# A helical minibinder against methionine–tRNA ligase

The starting design is a 65-residue minibinder that meets its target through two helices and the loop between them. The target is methionine–tRNA ligase from Nitrososphaeria, possibly just one domain of the enzyme. Every structure and binding effect described here is computed, and none is measured.

Target sequence: MSKEVPFEEFSRLDIRIGKIVDAQQIAGSKKLIKLTIDIGGVMKTSVAGIGDNYKPDQLSSKLVAIVTNLKPRKVFGIESEVMILAALDGPNVSILQPDKQVSAGSKVT

Starting binder: GEEMLALARRMAEEMVEAAEQALPLSKADMIEVLEEAAEVRGFSEEELENLLDFFEEFYNEYYNQ

Structure prediction before any mutation:
Amino acid sequence: MSKEVPFEEFSRLDIRIGKIVDAQQIAGSKKLIKLTIDIGGVMKTSVAGIGDNYKPDQLSSKLVAIVTNLKPRKVFGIESEVMILAALDGPNVSILQPDKQVSAGSKVT
Amino acid sequence: GEEMLALARRMAEEMVEAAEQALPLSKADMIEVLEEAAEVRGFSEEELENLLDFFEEFYNEYYNQ
Repeated sequence: MSKEVPFEEFSRLDIRIGKIVDAQQIAGSKKLIKLTIDIGGVMKTSVAGIGDNYKPDQLSSKLVAIVTNLKPRKVFGIESEVMILAALDGPNVSILQPDKQVSAGSKVT
Repeated sequence: GEEMLALARRMAEEMVEAAEQALPLSKADMIEVLEEAAEVRGFSEEELENLLDFFEEFYNEYYNQ
């Protein structure tokens, strides 16, 4: 059971729709995928552990919800600048996508 | 040497710190990723041992195990 969060705390997250323009496995890992994501004219990198559920070629051109304002982290020397959002259902990982077509960079609330 | 030890420490620390934000990885998954990376980089058995020892230290410190 999680504690309630005031709306003001939620609103501090900058959540947007990005478009995956490139995906490649890194570090010889089947699990880690480096994503290059277009956020409305700005390119950002995300490293995500979704390789058990997605092959790189399945990800190109997909839209995904992302959090853009977390502190960046490095993994194997690659800076992960944004965090993709996904649903976790046991072993199943499903990236979150908009139901209808929207532009890269669109705000999520 | 000292350079490989520093690399192993950095790899372990980065794995632990990155995993929480966007990586739905279990502890076992993180170990597997580190082992795969060590193999690609040509780590000796001793270097791999150092890497995994650092990982355990950082993991326990970060997750309080």

The binder's first helix lies along the target's Leu70 to Gly77 stretch, and its loop rests against the target's Gly49, Leu88 and Val93. Helix 2 covers target residues Gly28 to Leu32, with binder Asp29 and Glu32 forming salt bridges to Lys31. Both helices gather around the target's Phe76.

Each step changes the incumbent, the best design so far, which is replaced only when a variant improves on it.

## The binder's loop

Step 1. The Leu23Gln variant is predicted to keep the affinity of the incumbent. This loop leucine only grazes the target's Ala48 and Gly49, and glutamine is just as loosely placed beside Gly49 and Ile50. Neither side chain seems to contribute much in this setting, and the starting design stays.

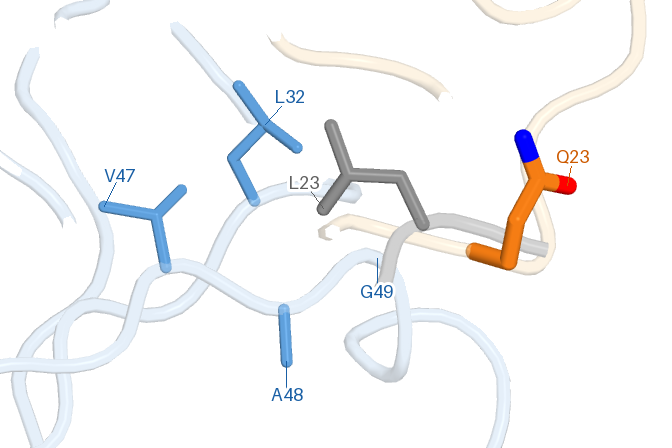
Leu23Gln near target Val47, Ala48 and Gly49, with the old side chain in gray, the new one in orange and target residues in blue. These views use one predicted model apiece and draw its polar contacts as dashes; the text follows the consensus of the predictions, so the two can differ.

Step 2. Note on Leu25Glu: predicted binding goes down. The loop leucine lies against the target's Lys31 and Gly49, but the glutamate variant cannot be placed reliably, so any explanation is tentative. A charge may be a poor substitute for nonpolar contact here, even with a lysine nearby. Leucine stays.

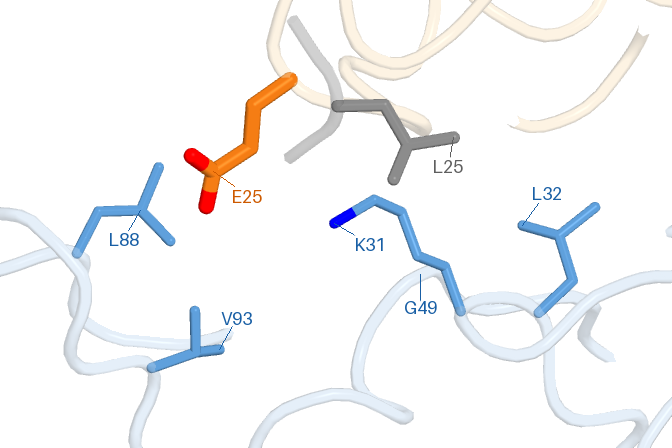
Leu25Glu with target Lys31, Leu32 and Gly49.

Step 3. The model suggests that Ala22Met leaves affinity for the target higher than before. Alanine, also in the loop, hardly reaches the target's Val47, Ala48 and Gly49, whereas methionine settles against Leu32, Val47 and Val75. Its long, flexible side chain probably fills a hydrophobic hollow that alanine leaves open. This variant becomes the incumbent.

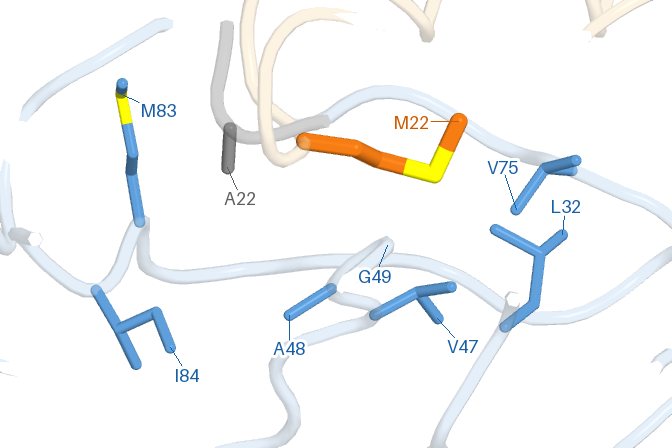
Ala22Met with target Leu32, Val47 and Val75.

## The target-facing side of helix 1

Step 4. The predicted effect of Glu14Gly on binding is detrimental. The glutamate runs along the target's Lys74 and Val75 and hydrogen-bonds to the backbone of Phe76. Glycine gives up that bond and most of the contact, and its flexibility may also weaken the helix. Glutamate stays.

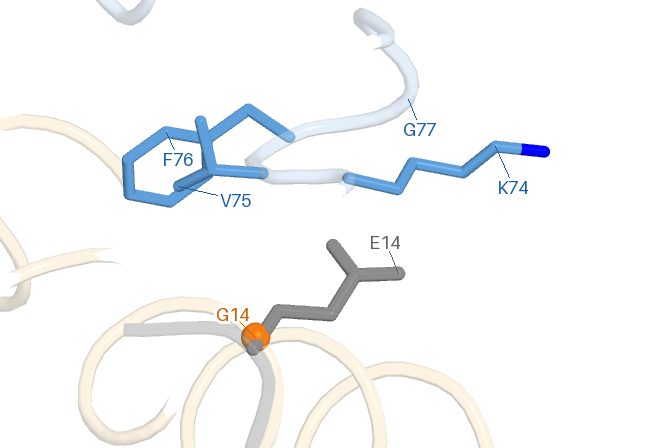
Glu14Gly with target Lys74, Val75 and Phe76.

Step 5. The Glu17Gln variant is expected to match the incumbent's affinity. Both side chains merely brush the target's Arg73, which suggests that the charge at this helix position matters little. The change is not kept.

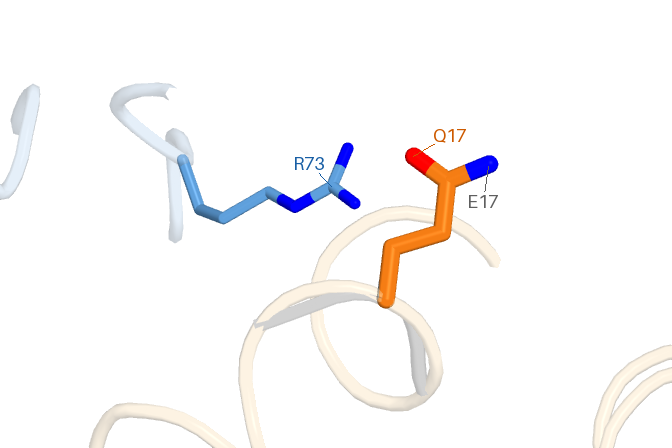
Glu17Gln beside target Arg73.

## Helix 1 and the loop

Step 6. Note on Ala6Glu/Met15Phe/Leu23Gln: computed binding goes up. Position 6, early in helix 1, makes no lasting target contact as either residue. Further along, Phe15 touches the target's Val75 as well as the Phe76 that methionine reached. In the loop, Leu23 had by now settled against the target's Gly49, Ile50, Leu88 and Val93. Gln23 instead meets Ile50, Ile84, Ala86 and Val93 and hydrogen-bonds to the backbone of Ile84.

Broader aromatic contact and a new polar anchor are both plausible contributors, offsetting binder Glu14's loss of its Val75 contact and backbone bond. No single change can take the credit, and Leu23Gln alone was neutral before Met22 arrived. All three are carried forward.

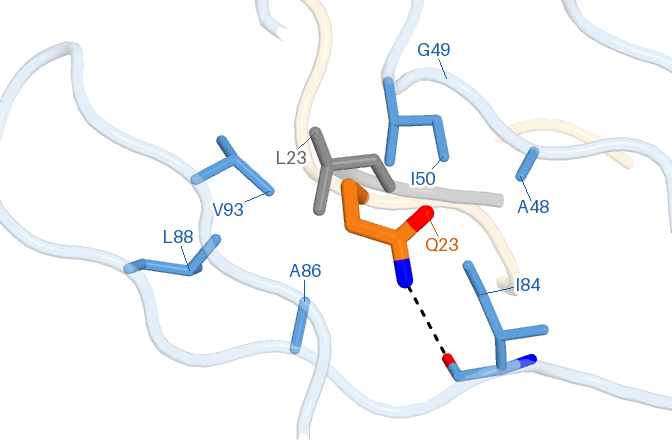
Leu23Gln with target Ile50, Ile84, Ala86 and Val93.

Step 7. The model suggests that Gln23Phe lowers affinity. The ring finds the target's Met83, Leu85, Ala86 and Leu88, but leaves Ile50 and cannot hydrogen-bond to Ile84. Binder Met22 gains a backbone bond to target Gly49, yet the new contacts apparently fail to make up for the glutamine's. Gln23 stays.

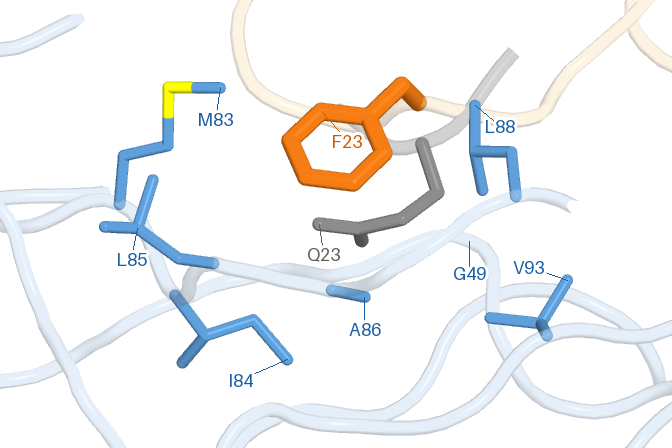
Gln23Phe with target Met83, Ile84, Leu85, Ala86 and Leu88.

Step 8. The computed effect of Glu17Gln, now tried on the newer incumbent, is neutral. Either residue again makes only glancing contact with the target's Arg73, and binder Gln23 slips away from target Val93 at no evident cost. Glu17 remains.

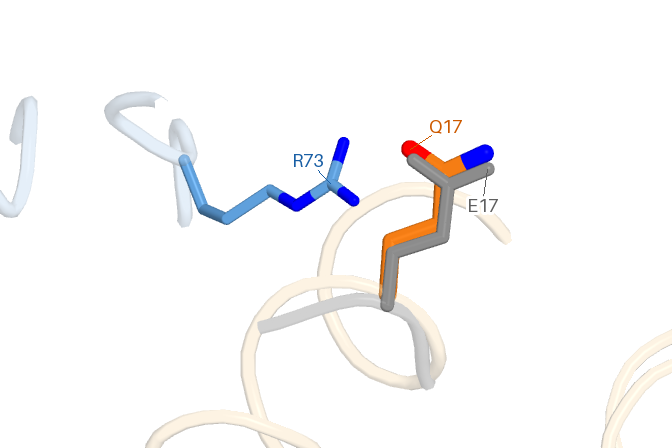
Glu17Gln next to target Arg73.

Step 9. The Leu25Met variant is predicted to hold the incumbent's affinity. Leucine now sits loosely by the target's Lys31, Leu32 and Gly49. Methionine makes firmer contact with Leu32, while binder Gln23 loses target Val93. Given the earlier glutamate result, this position seems to prefer a nonpolar side chain without being particular about which. Leucine stays.

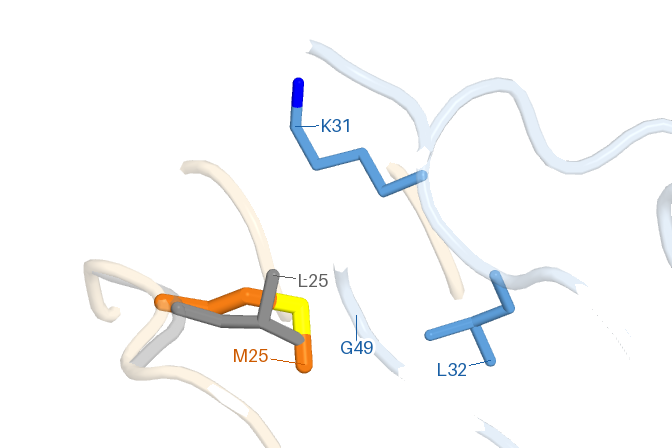
Leu25Met with target Lys31, Leu32 and Gly49.

## Around the target's Phe76

Step 10. Note on Phe15Tyr/Glu36Val/Ala37Tyr: predicted binding goes down. Tyr15 keeps the phenylalanine's contacts with target Val75 and Phe76. In helix 2, Val36 still touches target Gly28 but loses the glutamate's contact and hydrogen bond with Ser29, while Tyr37 keeps Phe76 and adds Ala27. The lost bond, a hydroxyl in nonpolar surroundings or crowding near Phe76 could each be responsible, and this step cannot separate them. None of the changes is kept.

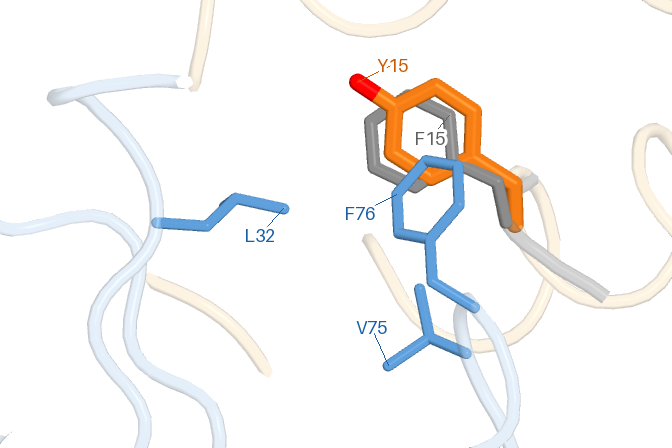
Phe15Tyr with target Leu32, Val75 and Phe76.

## The loop and the middle of helix 1

Step 11. The model suggests that Gln23Ile leaves affinity lower than before. Isoleucine touches the target's Gly49, Ile50 and Val93, but loses Ala86 and Ile84, along with the backbone hydrogen bond. As with phenylalanine, hydrophobic contact seems a poor trade for the amide once that bond has formed. Glutamine stays.

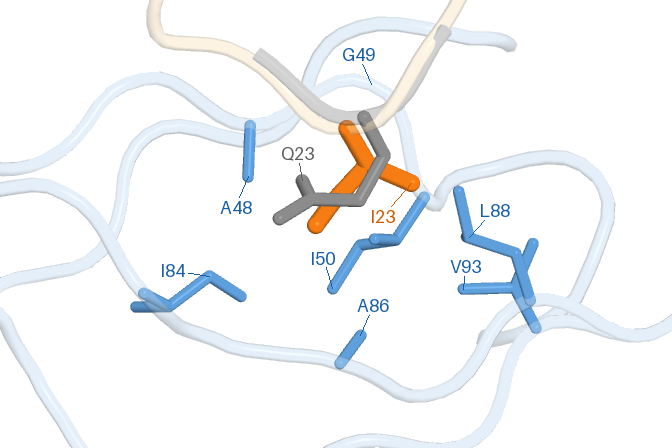
Gln23Ile with target Gly49, Ile50, Ile84 and Val93.

Step 12. The predicted effect of Glu14Phe is strongly detrimental. Glutamate rests against the target's Lys74, whereas the ring scarcely engages it. Binder Glu20 and Glu32 gain salt bridges to target Arg73 and Lys31, so the contacts alone do not explain so large a drop. A slender acidic side chain may simply suit the lysine's neighborhood better than a bulky neutral one. Glu14 stays.

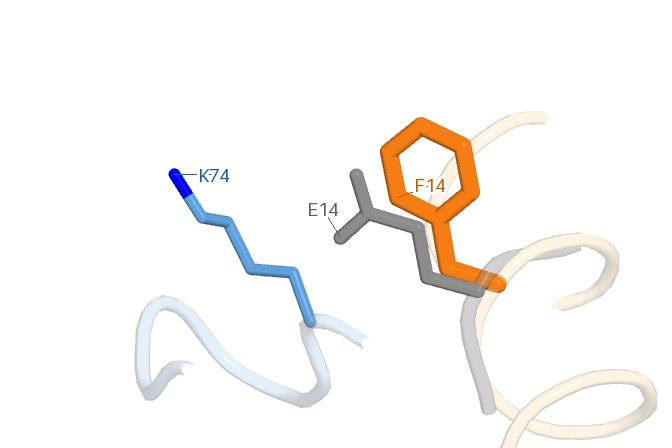
Glu14Phe beside target Lys74.

Step 13. The Ala18Phe variant is expected to lose much of its affinity. Alanine, in helix 1, fits against the target's Arg73 and Val75, and phenylalanine extends further to Val47 and Ser80. Meanwhile binder Phe15 loses target Val75, and binder Gln21 loses target Leu70. The ring probably wedges the helix away from its seat, so alanine stays.

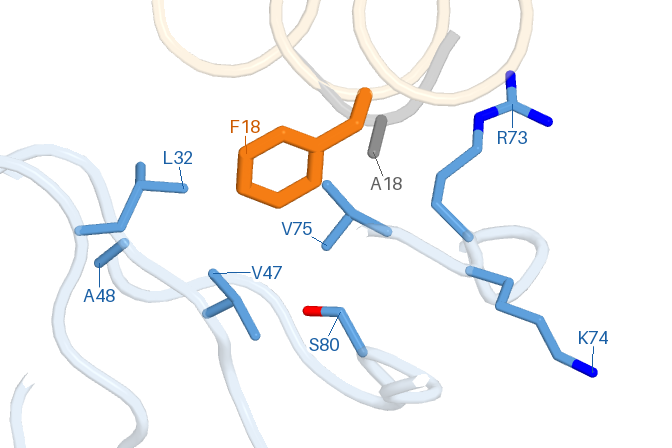
Ala18Phe with target Val47, Arg73, Val75 and Ser80.

Step 14. Note on Pro24Gly: modelled binding goes up. The loop proline leans on the target's Leu88, which glycine hardly reaches, but its neighbors rearrange. Binder Glu20 forms a salt bridge with target Arg73, Gln21 moves from target Leu70 to Met83, and Leu25 meets target Gly49, while Gln23 lets go of target Ala86 and Val93. Removing proline's backbone constraint may allow the loop to seat better. Gly24 joins the incumbent.

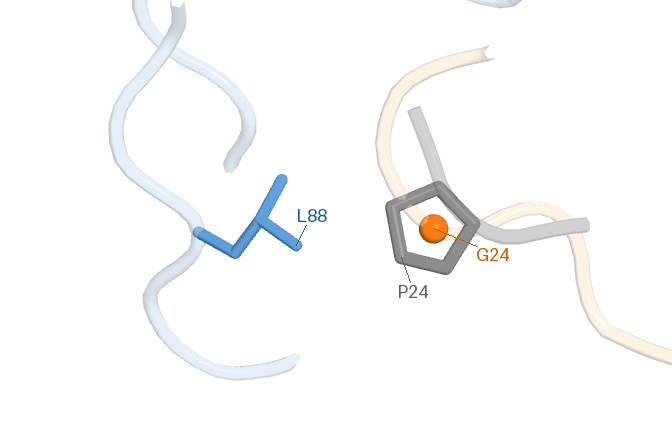
Pro24Gly beside target Leu88.

Step 15. The model suggests that Glu14Ala reduces affinity. Alanine is too short to keep more than slight contact with the target's Lys74, and the bridge between binder Glu20 and target Arg73 disappears. Since alanine favors helices, the losses at this position probably reflect the missing glutamate rather than helix stability alone. Glu14 is retained.

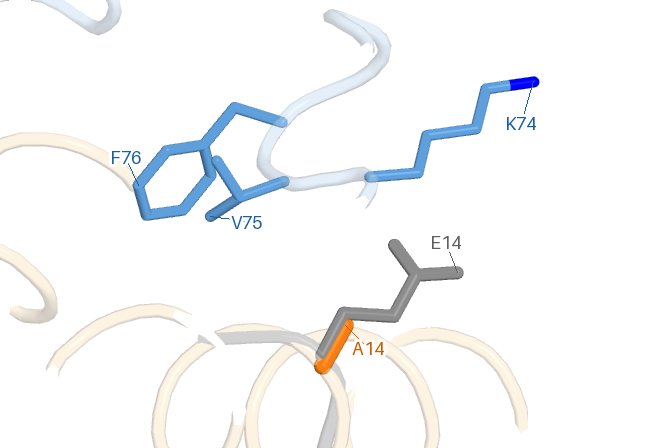
Glu14Ala with target Lys74, Val75 and Phe76.

## Helix 2 at the target's Lys31

Step 16. The computed effect of Asp29Glu is neutral. The longer acid still touches the target's Lys31 but loses the salt bridge, and it remains near the like charge of target Asp52. Binder Glu17 gains a bridge to target Arg73, while Leu25 leaves target Gly49. Either these shifts cancel or the original bridge is worth little. Aspartate stays.

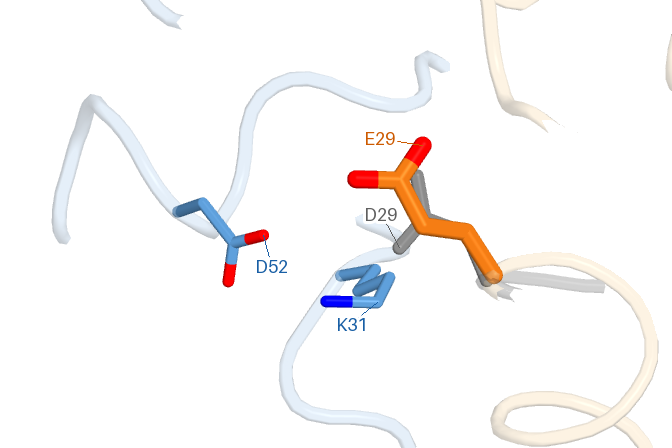
Asp29Glu with target Lys31 and Asp52.

## The surface around the target's Val75

Step 17. The Met22Tyr variant is predicted to lose a great deal of affinity. Methionine sits against the target's Val47 and Val75, and tyrosine trades Val47 for Leu32. Binder Phe15 and Ala18 both lose target Val75, and Gln23 loses its close fit against target Ile84. The hollow seems to have room for a flexible chain but not for a rigid, polar-tipped ring. Methionine stays.

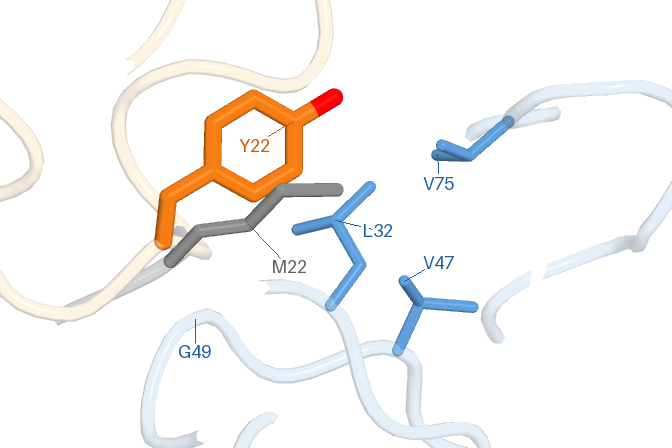
Met22Tyr with target Leu32, Val47 and Val75.

Step 18. Note on Ala18Val: predicted binding goes down sharply. Valine touches the same target residues as alanine, Arg73 and Val75, and only the salt bridge from binder Glu20 to Arg73 is lost. The contacts say little about the size of the drop. Together with the phenylalanine result, it suggests a very tight space, and valine's branching also suits a helix poorly. Alanine stays.

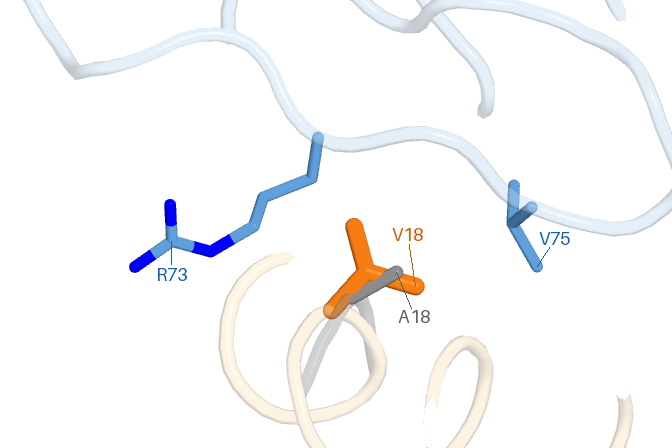
Ala18Val with target Arg73 and Val75.

## The resulting complex

The best design is the incumbent from step 14, carrying Ala6Glu/Met15Phe/Ala22Met/Leu23Gln/Pro24Gly. It is predicted to bind far better than the start, and its interface is modelled with confidence.

Final binder: GEEMLELARRMAEEFVEAAEQMQGLSKADMIEVLEEAAEVRGFSEEELENLLDFFEEFYNEYYNQ

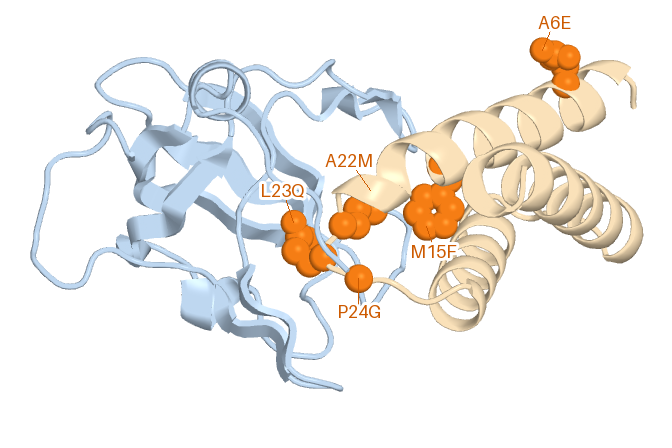
The whole final complex, with the target in pale blue, the binder in pale orange and side chains that differ from the start as orange spheres.

## What this target wants

The predictions favor a fitted hydrophobic core around the target's Val47, Val75 and Phe76. Binder position 22 does best with flexible methionine, and position 18 with a side chain as small as alanine. Binder Met11, Phe15, Val33, Leu34 and Ala37 surround Phe76, though their individual contributions are not isolated.

In the loop, the predictions favor glutamine at 23, which in the final design hydrogen-bonds to the backbone of target Gly49 and Ile84, along with glycine at 24 and a nonpolar residue at 25.

Around that core, the favored design sets acids against the target's basic residues: Glu14 at Lys74, Glu20 at Arg73, and Asp29 and Glu32 at Lys31. Of the acids changed singly, Glu14 is the sensitive one, while positions 17 and 29 tolerate conservative swaps. Binder Glu36 and Tyr62 add hydrogen bonds to target Ser29 and Arg73.

The predictions argue most strongly against extra bulk at binder position 18 and the aromatic rings tried at 14 and 22. They also disfavor shortening Glu14, replacing Gln23 with phenylalanine or isoleucine and, less certainly, placing an acid at 25.